# An antibody Fv against a DUF4254 domain-containing protein

Target, a DUF4254 domain-containing protein from Actinomycetes: MSKTSEREAVMDRLWEEHLRATFPDRLRGAEPAGIEMVLLDAAIAGCVSTWQDNGGYLDNELLRILRKRIADLDQVLPLLTDTEELRYCWRLHRLAVHAADSGARLH

Starting Fv, with VH and VL each numbered sequentially: VH: EVQLVQSGAEVKKPGSSVKVSCKASGYISTDGIVSWVRQAPGQGLEWMGEIDPKVGFTYYAQKFQGRVTITADESTSTAYMELSSLRSEDTAVYYCARLEFEDDTLETYWGQGTLVTVSS VL: NFMLTQPHSVSESPGKTVTISCTRSSGSIDWPLLQWYQQRPGSAPTTVIYRGDQRPSGVPDRFSGSIDSSSNSASLTISGLKTEDEADYYCQSYDWSTSDWVFGGGTKLTVL

Every structure and outcome here reflects how a prediction model sees the interface, and none was measured in a laboratory.

## CDR-L1, CDR-H1 and the CDR3 loops

Step 1. What happens when the starting Fv takes VL Trp31Arg and VL Asp100Gln together?

Prediction: The modelled interface improves greatly, and this variant becomes the template for further substitutions. Neither old residue has a steady target contact, and afterward VL Arg31 only grazes target Pro78 while VL Gln100 stays free. Elsewhere, VH Ile33 meets target Trp90, VH Asp52 pairs with target Arg87 and VL Pro32 reaches target Leu86, though some contacts with target Arg94 and Thr83 go. The benefit may be indirect, and neither substitution can claim it alone.

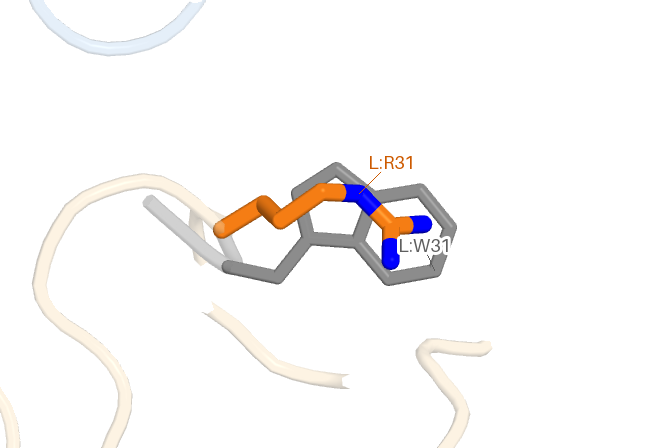
VL Trp31Arg, with the old side chain gray and the new one orange; target residues, blue in close-ups, are too distant to appear here. Throughout, dashed lines are the polar contacts of just the one model drawn; the description keeps to bonds found in a majority of the models.

Step 2. How does the template respond to VH Ile33Phe with VH Glu102Asp?

Prediction: It holds level, and neither is kept. VH Phe33 adds target Arg87 and Arg94 to the isoleucine's contact with Trp90, while VH position 102 makes no lasting contact either way. The wider reach brings no evident benefit.

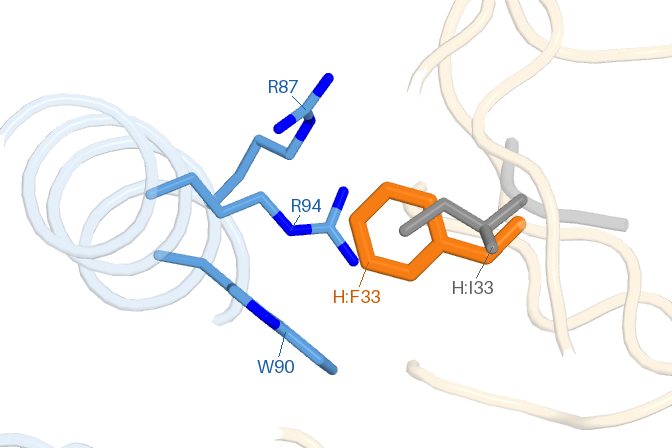
VH Ile33Phe beside target Arg87, Trp90 and Arg94.

Step 3. What follows from VL Tyr94Ser?

Prediction: A large predicted loss, so tyrosine stays. Its ring lies against target Trp90, whereas serine finds no steady partner. VH Ile33 also loses Trp90, suggesting that the ring helps organize the packing around this tryptophan.

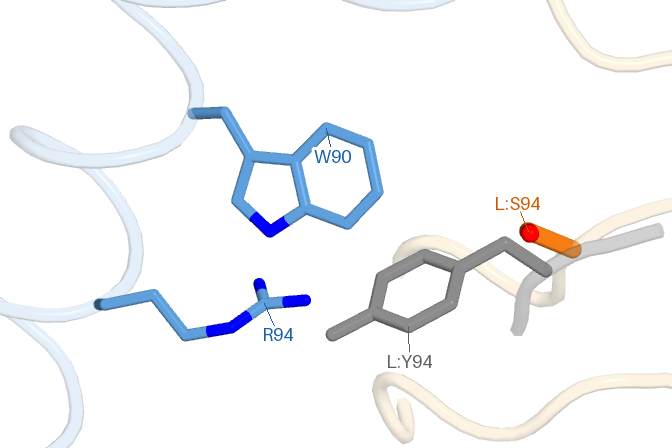
VL Tyr94Ser with target Trp90 and Arg94.

## CDR-H2

Step 4. What does VH Phe57Val do?

Prediction: The modelled interface is about the same, and the template stands. Phenylalanine touches target Val10, Leu14 and His98, while valine retains only Leu14. New salt bridges from VH Asp31 and VH Asp52 to target Arg91 may offset the lost packing.

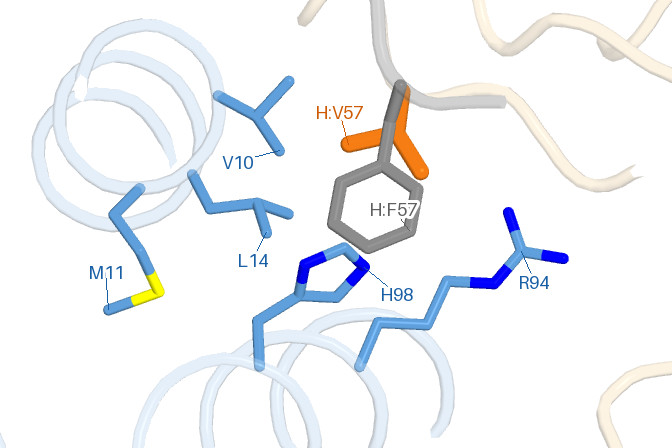
VH Phe57Val among target Val10, Met11, Leu14, Arg94 and His98.

Step 5. How does VH Asp52Leu, which removes a charge, fare?

Prediction: Neither gain nor loss emerges, so aspartate remains. Its salt bridge to target Arg87 gives way to leucine packing against target Arg94. That particular charge pair therefore appears replaceable.

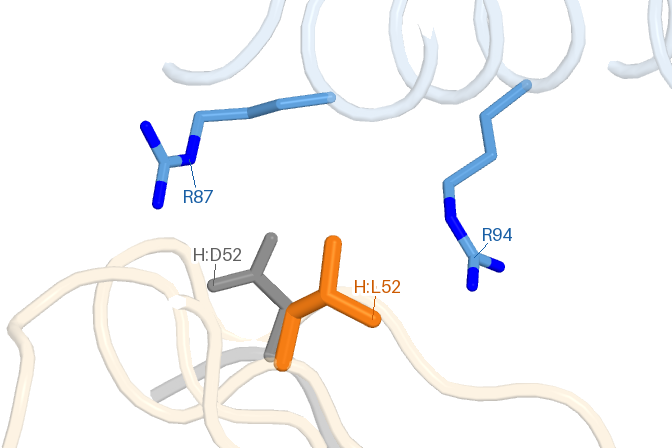
VH Asp52Leu near target Arg87 and Arg94.

## The VL loops

Step 6. What comes of combining VL Trp96Leu and VL Trp101Ser?

Prediction: The modelled interface deteriorates sharply, and both are dropped. VL Trp96 spans target Leu77, Leu86, Trp90 and His93, but leucine reaches only Leu77 and Pro78. VL Trp101 also rests on target Trp90, a contact serine lacks. Losing broad aromatic surfaces is a plausible cause, though this step cannot divide the blame.

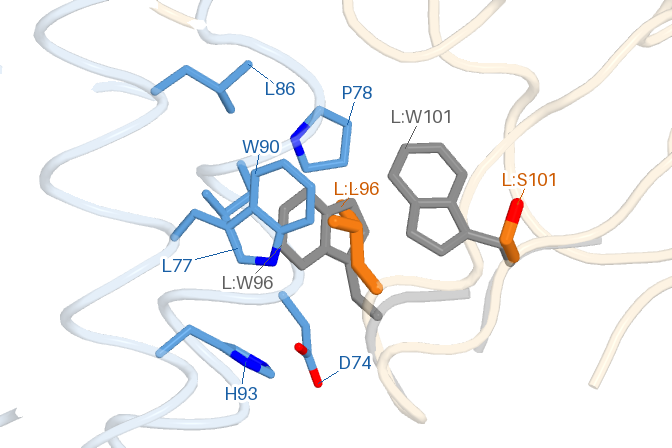
VL Trp96Leu and VL Trp101Ser with target Asp74, Leu77, Pro78, Leu86, Trp90 and His93.

Step 7. Where does VL Pro32Leu lead?

Prediction: To a predicted gain, which makes this the new template. Proline contacts target Pro78 and Leu86. Leucine keeps Leu86 and extends along the target loop at Leu80, Thr81 and Asp82, while neighbouring VL Arg31 forms a backbone-to-backbone hydrogen bond with target Pro78. A longer nonpolar side chain and a freer backbone may both help the two loops fit.

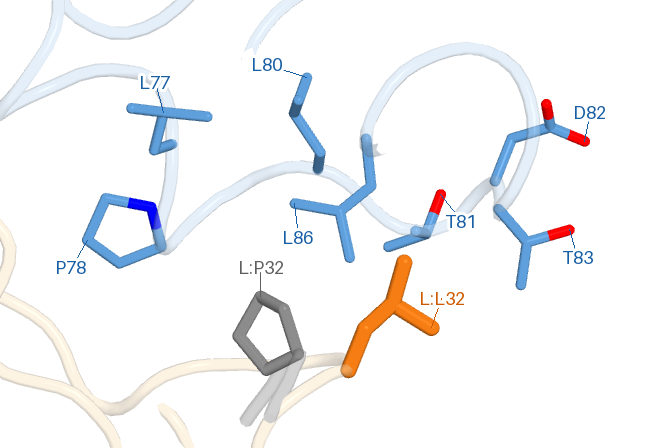
VL Pro32Leu with target Leu77, Pro78, Leu80, Thr81, Asp82, Thr83 and Leu86.

Step 8. What about VL Ile29Val, in the same loop?

Prediction: Essentially no change, and isoleucine is retained. Either residue merely brushes target Pro78, so the missing methyl group probably has little role at the interface.

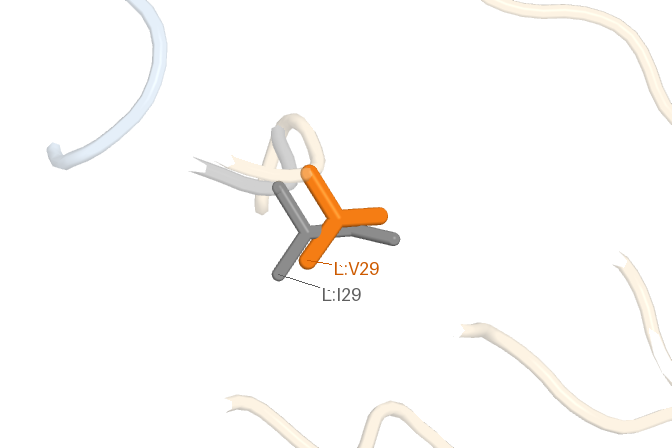
VL Ile29Val, with no target residue near enough to draw.

## The CDR3 loops and CDR-L1

Step 9. How does VH Phe101Trp compare with the template?

Prediction: The two come out even, so phenylalanine stays. It lies on target Trp90 and has a backbone hydrogen bond to Arg87, while tryptophan packs against target Leu86, Arg87 and Trp90. Either ring seems able to cover this part of the helix.

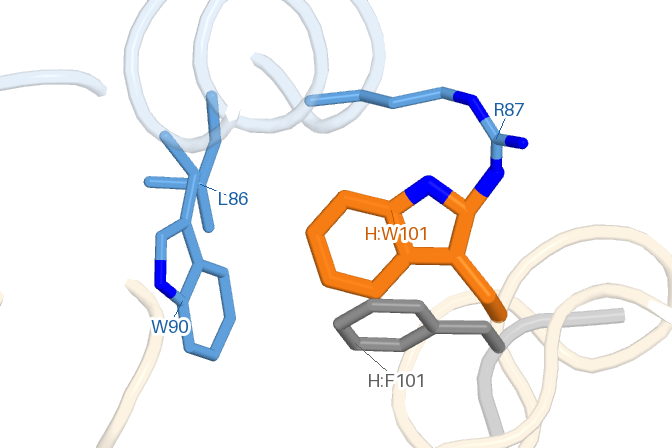
VH Phe101Trp beside target Leu86, Arg87 and Trp90.

Step 10. What is the effect of VH Leu106Asp together with VL Asp30Asn?

Prediction: The predicted loss is large, and the pair is discarded. VH Leu106 sits against target Thr83 and Leu86, whereas aspartate hardly reaches Thr83. VL Asn30 keeps the contact with target Pro78 and adds hydrogen bonds to the backbone of Leu77 and Pro78, but VL Arg31 loses its own bond to Pro78. A charge near a nonpolar surface could be costly, as could the rearranged CDR-L1 contacts, and the two are not separated here.

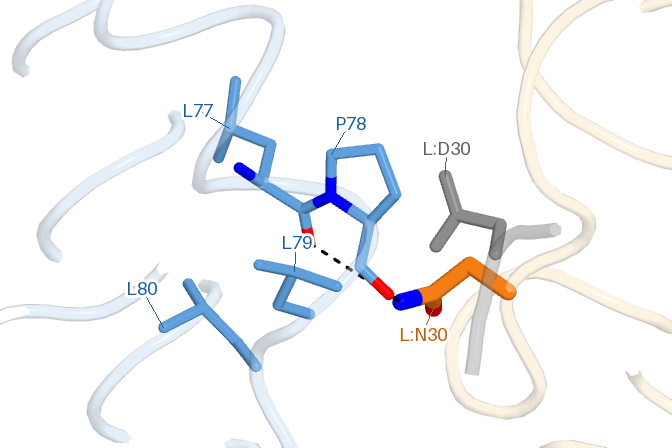
VL Asp30Asn with target Leu77, Pro78, Leu79 and Leu80.

Step 11. What happens with VL Trp96Ile alone?

Prediction: The modelled interface deteriorates severely, so the template keeps tryptophan. Here it covers target Asp74, Leu77, Pro78, Leu86, Trp90 and His93, with a backbone hydrogen bond to His93. Isoleucine retains only the packing against Leu77, Trp90 and His93, and VL Arg31 again loses its bond to target Pro78. Being hydrophobic is apparently insufficient at a site that suits a wide, flat ring.

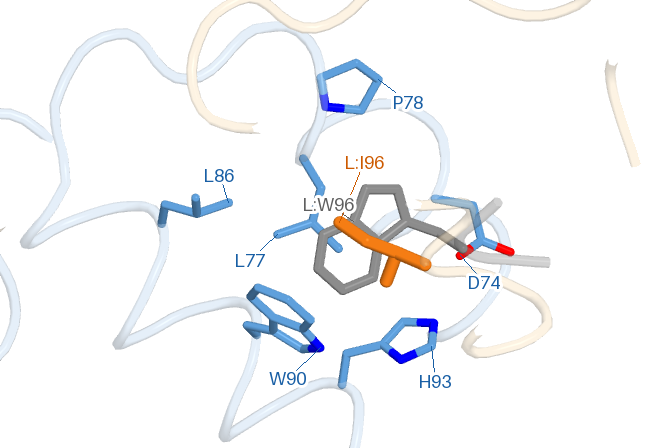
VL Trp96Ile among target Asp74, Leu77, Pro78, Leu86, Trp90 and His93.

## The VH loops and CDR-L3

Step 12. What does VH Val55Leu bring?

Prediction: No appreciable difference, leaving valine in place. Both residues touch target Leu14, although leucine lacks valine's backbone hydrogen bond to target Arg13. Either aliphatic side chain seems adequate.

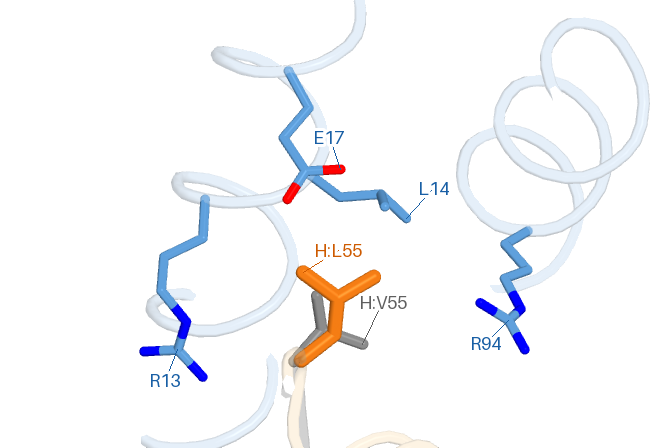
VH Val55Leu near target Arg13, Leu14, Glu17 and Arg94.

Step 13. How does VH Ile33Leu, an exchange of isomers, turn out?

Prediction: The modelled interface holds steady, and the template is unchanged. Leucine meets target Trp90 as isoleucine does, so the position of the branch appears unimportant.

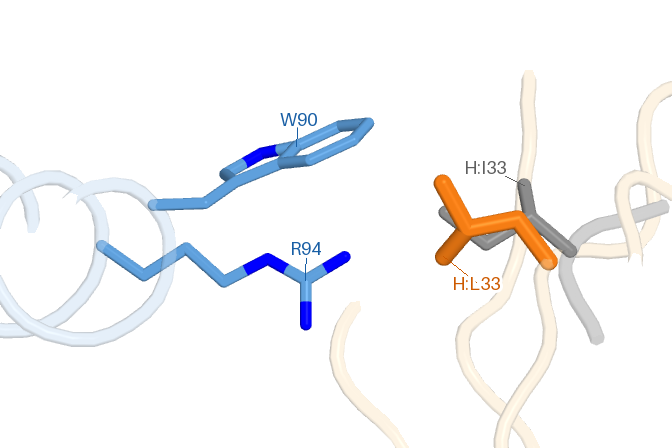
VH Ile33Leu beside target Trp90 and Arg94.

Step 14. What results from VH Asp52Thr plus VL Trp96His?

Prediction: A large predicted loss, and neither goes forward. The Fv adopts a different pose. VH position 52 trades its salt bridge, which in this template is with target Arg94, for contact with Trp90. VL His96 lies against target Arg13, Glu16 and Arg20, having left the patch that tryptophan covers. Step 11 makes the loss of VL Trp96 a likely contributor, but VH Thr52 may share responsibility.

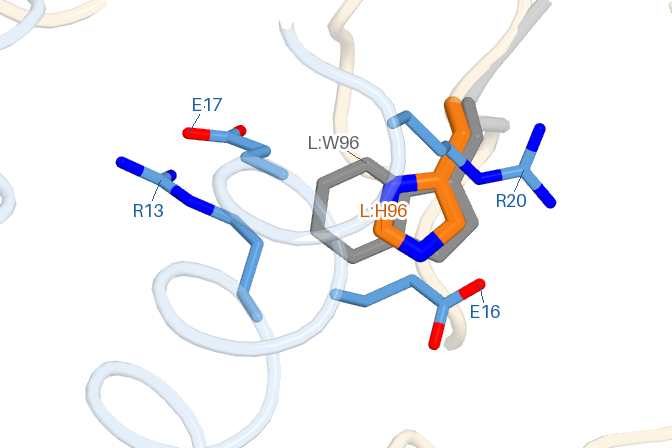
VL Trp96His, with the old binder laid onto the new pose, near target Arg13, Glu16, Glu17 and Arg20.

Step 15. What should we expect of VH Asp104Tyr?

Prediction: An even result, so it is not adopted. Aspartate touches target Thr83 and sits near the like-charged Glu84. Tyrosine removes that pairing and spreads over target Thr83, Leu86, Arg87 and Trp90, while VH Val55 loses its bond to target Arg13. The contacts do not clearly explain why no gain follows.

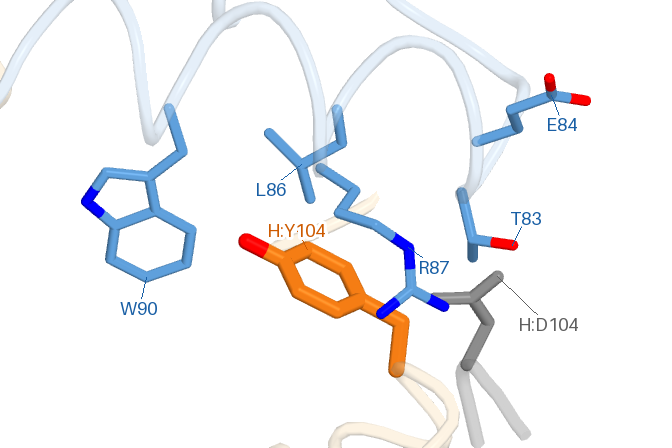
VH Asp104Tyr with target Thr83, Glu84, Leu86, Arg87 and Trp90.

Step 16. And what of VH Ile33Glu with VH Asp104His?

Prediction: The modelled interface neither improves nor deteriorates, and the template stands. VH position 33 exchanges packing on target Trp90 for a salt bridge with Arg94. VH His104 gives up target Thr83 but also sheds the like-charge pairing with Glu84. These trades may roughly cancel.

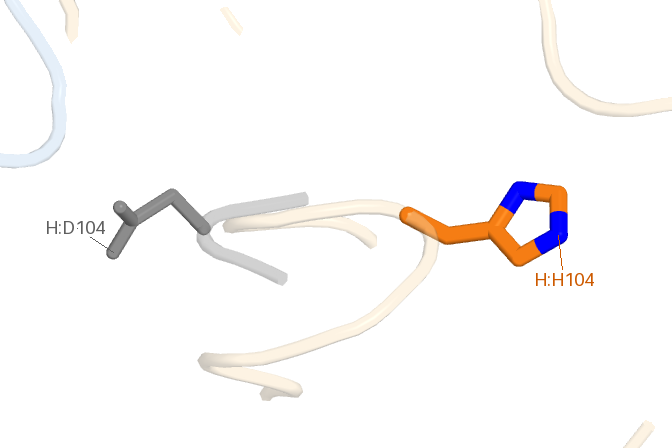
VH Asp104His, with the old binder laid onto the new pose and no target residue close enough to show.

Step 17. How does the template take VH Phe57Leu?

Prediction: The modelled interface improves, and leucine joins the template. Of the ring's target partners, Val10, Leu14, Arg94 and His98, it keeps Val10 and Arg94. VL Tyr94 also loses contact with target Trp90, so the contacts alone do not account for the gain. Since valine is neutral on an earlier template, leucine's particular shape may matter more than simply being smaller.

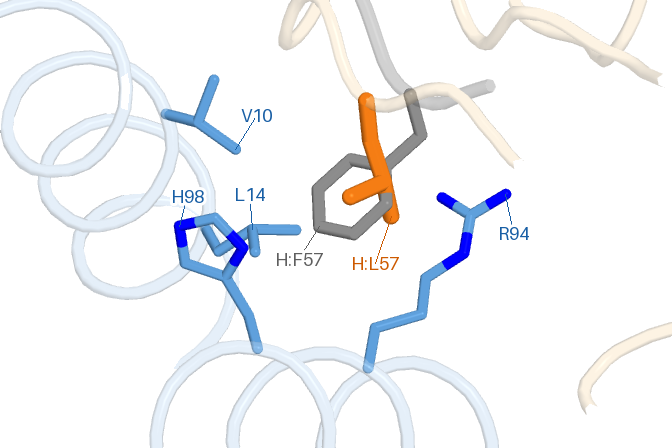
VH Phe57Leu among target Val10, Leu14, Arg94 and His98.

Step 18. What does VL Ser99Arg do?

Prediction: Little changes overall, and serine is kept. It only skims target His93 and Val97, whereas arginine packs against both and forms a salt bridge with target Asp101. The cost of desolvating and ordering a long charged side chain may absorb the benefit.

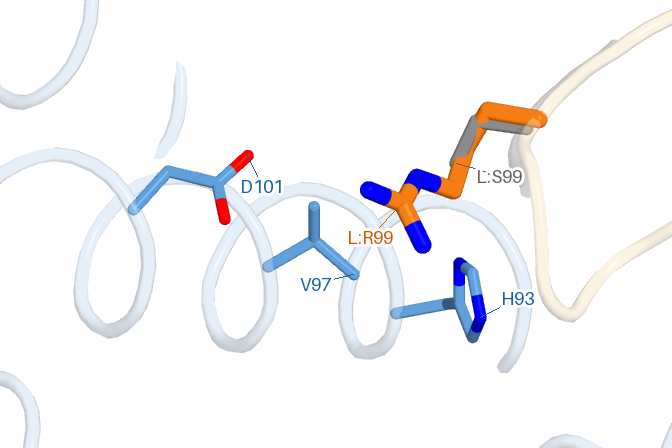
VL Ser99Arg near target His93, Val97 and Asp101.

## The whole interface

The best design of the series carries VL Trp31Arg, VL Pro32Leu, VL Asp100Gln and VH Phe57Leu. Its interface is modelled with confidence and represents a large predicted gain over the start.

Its sequences: VH: EVQLVQSGAEVKKPGSSVKVSCKASGYISTDGIVSWVRQAPGQGLEWMGEIDPKVGLTYYAQKFQGRVTITADESTSTAYMELSSLRSEDTAVYYCARLEFEDDTLETYWGQGTLVTVSS VL: NFMLTQPHSVSESPGKTVTISCTRSSGSIDRLLLQWYQQRPGSAPTTVIYRGDQRPSGVPDRFSGSIDSSSNSASLTISGLKTEDEADYYCQSYDWSTSQWVFGGGTKLTVL

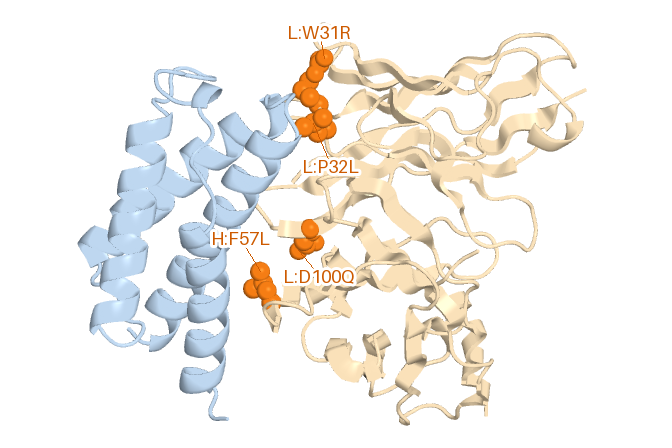
The final complex, with the target pale blue, the Fv pale orange and side chains that differ from the start as orange spheres.

What, then, does this target want? The predictions favor aromatic and aliphatic cover over target Leu86 and Trp90. VL Trp96 has the clearest case, reaching from there to target Leu77 and His93. VL Leu33, VL Trp101, VH Ile33, VH Leu99 and VH Phe101 complete the packing around target Trp90. Tyrosine is strongly preferred to serine at VL position 94, although its direct contact is absent from the final model.

Along the target from Pro78 to Thr83, the predictions favor leucine at VL position 32, accompanied by a backbone hydrogen bond from VL Arg31. That arginine and VL Gln100 are supported only as a pair. Near target Val10 and Arg94, a medium-sized aliphatic residue, leucine, does best at VH position 57. VH positions 33, 52, 55, 101 and 104 tolerate alternatives without gaining from them.

The models argue against shrinking the aromatic residues at VL positions 94 and 96, and against combining VH Leu106Asp with VL Asp30Asn. They favor preserving the nonpolar centre over collecting extra contacts or salt bridges, which often leave the predicted interface no better.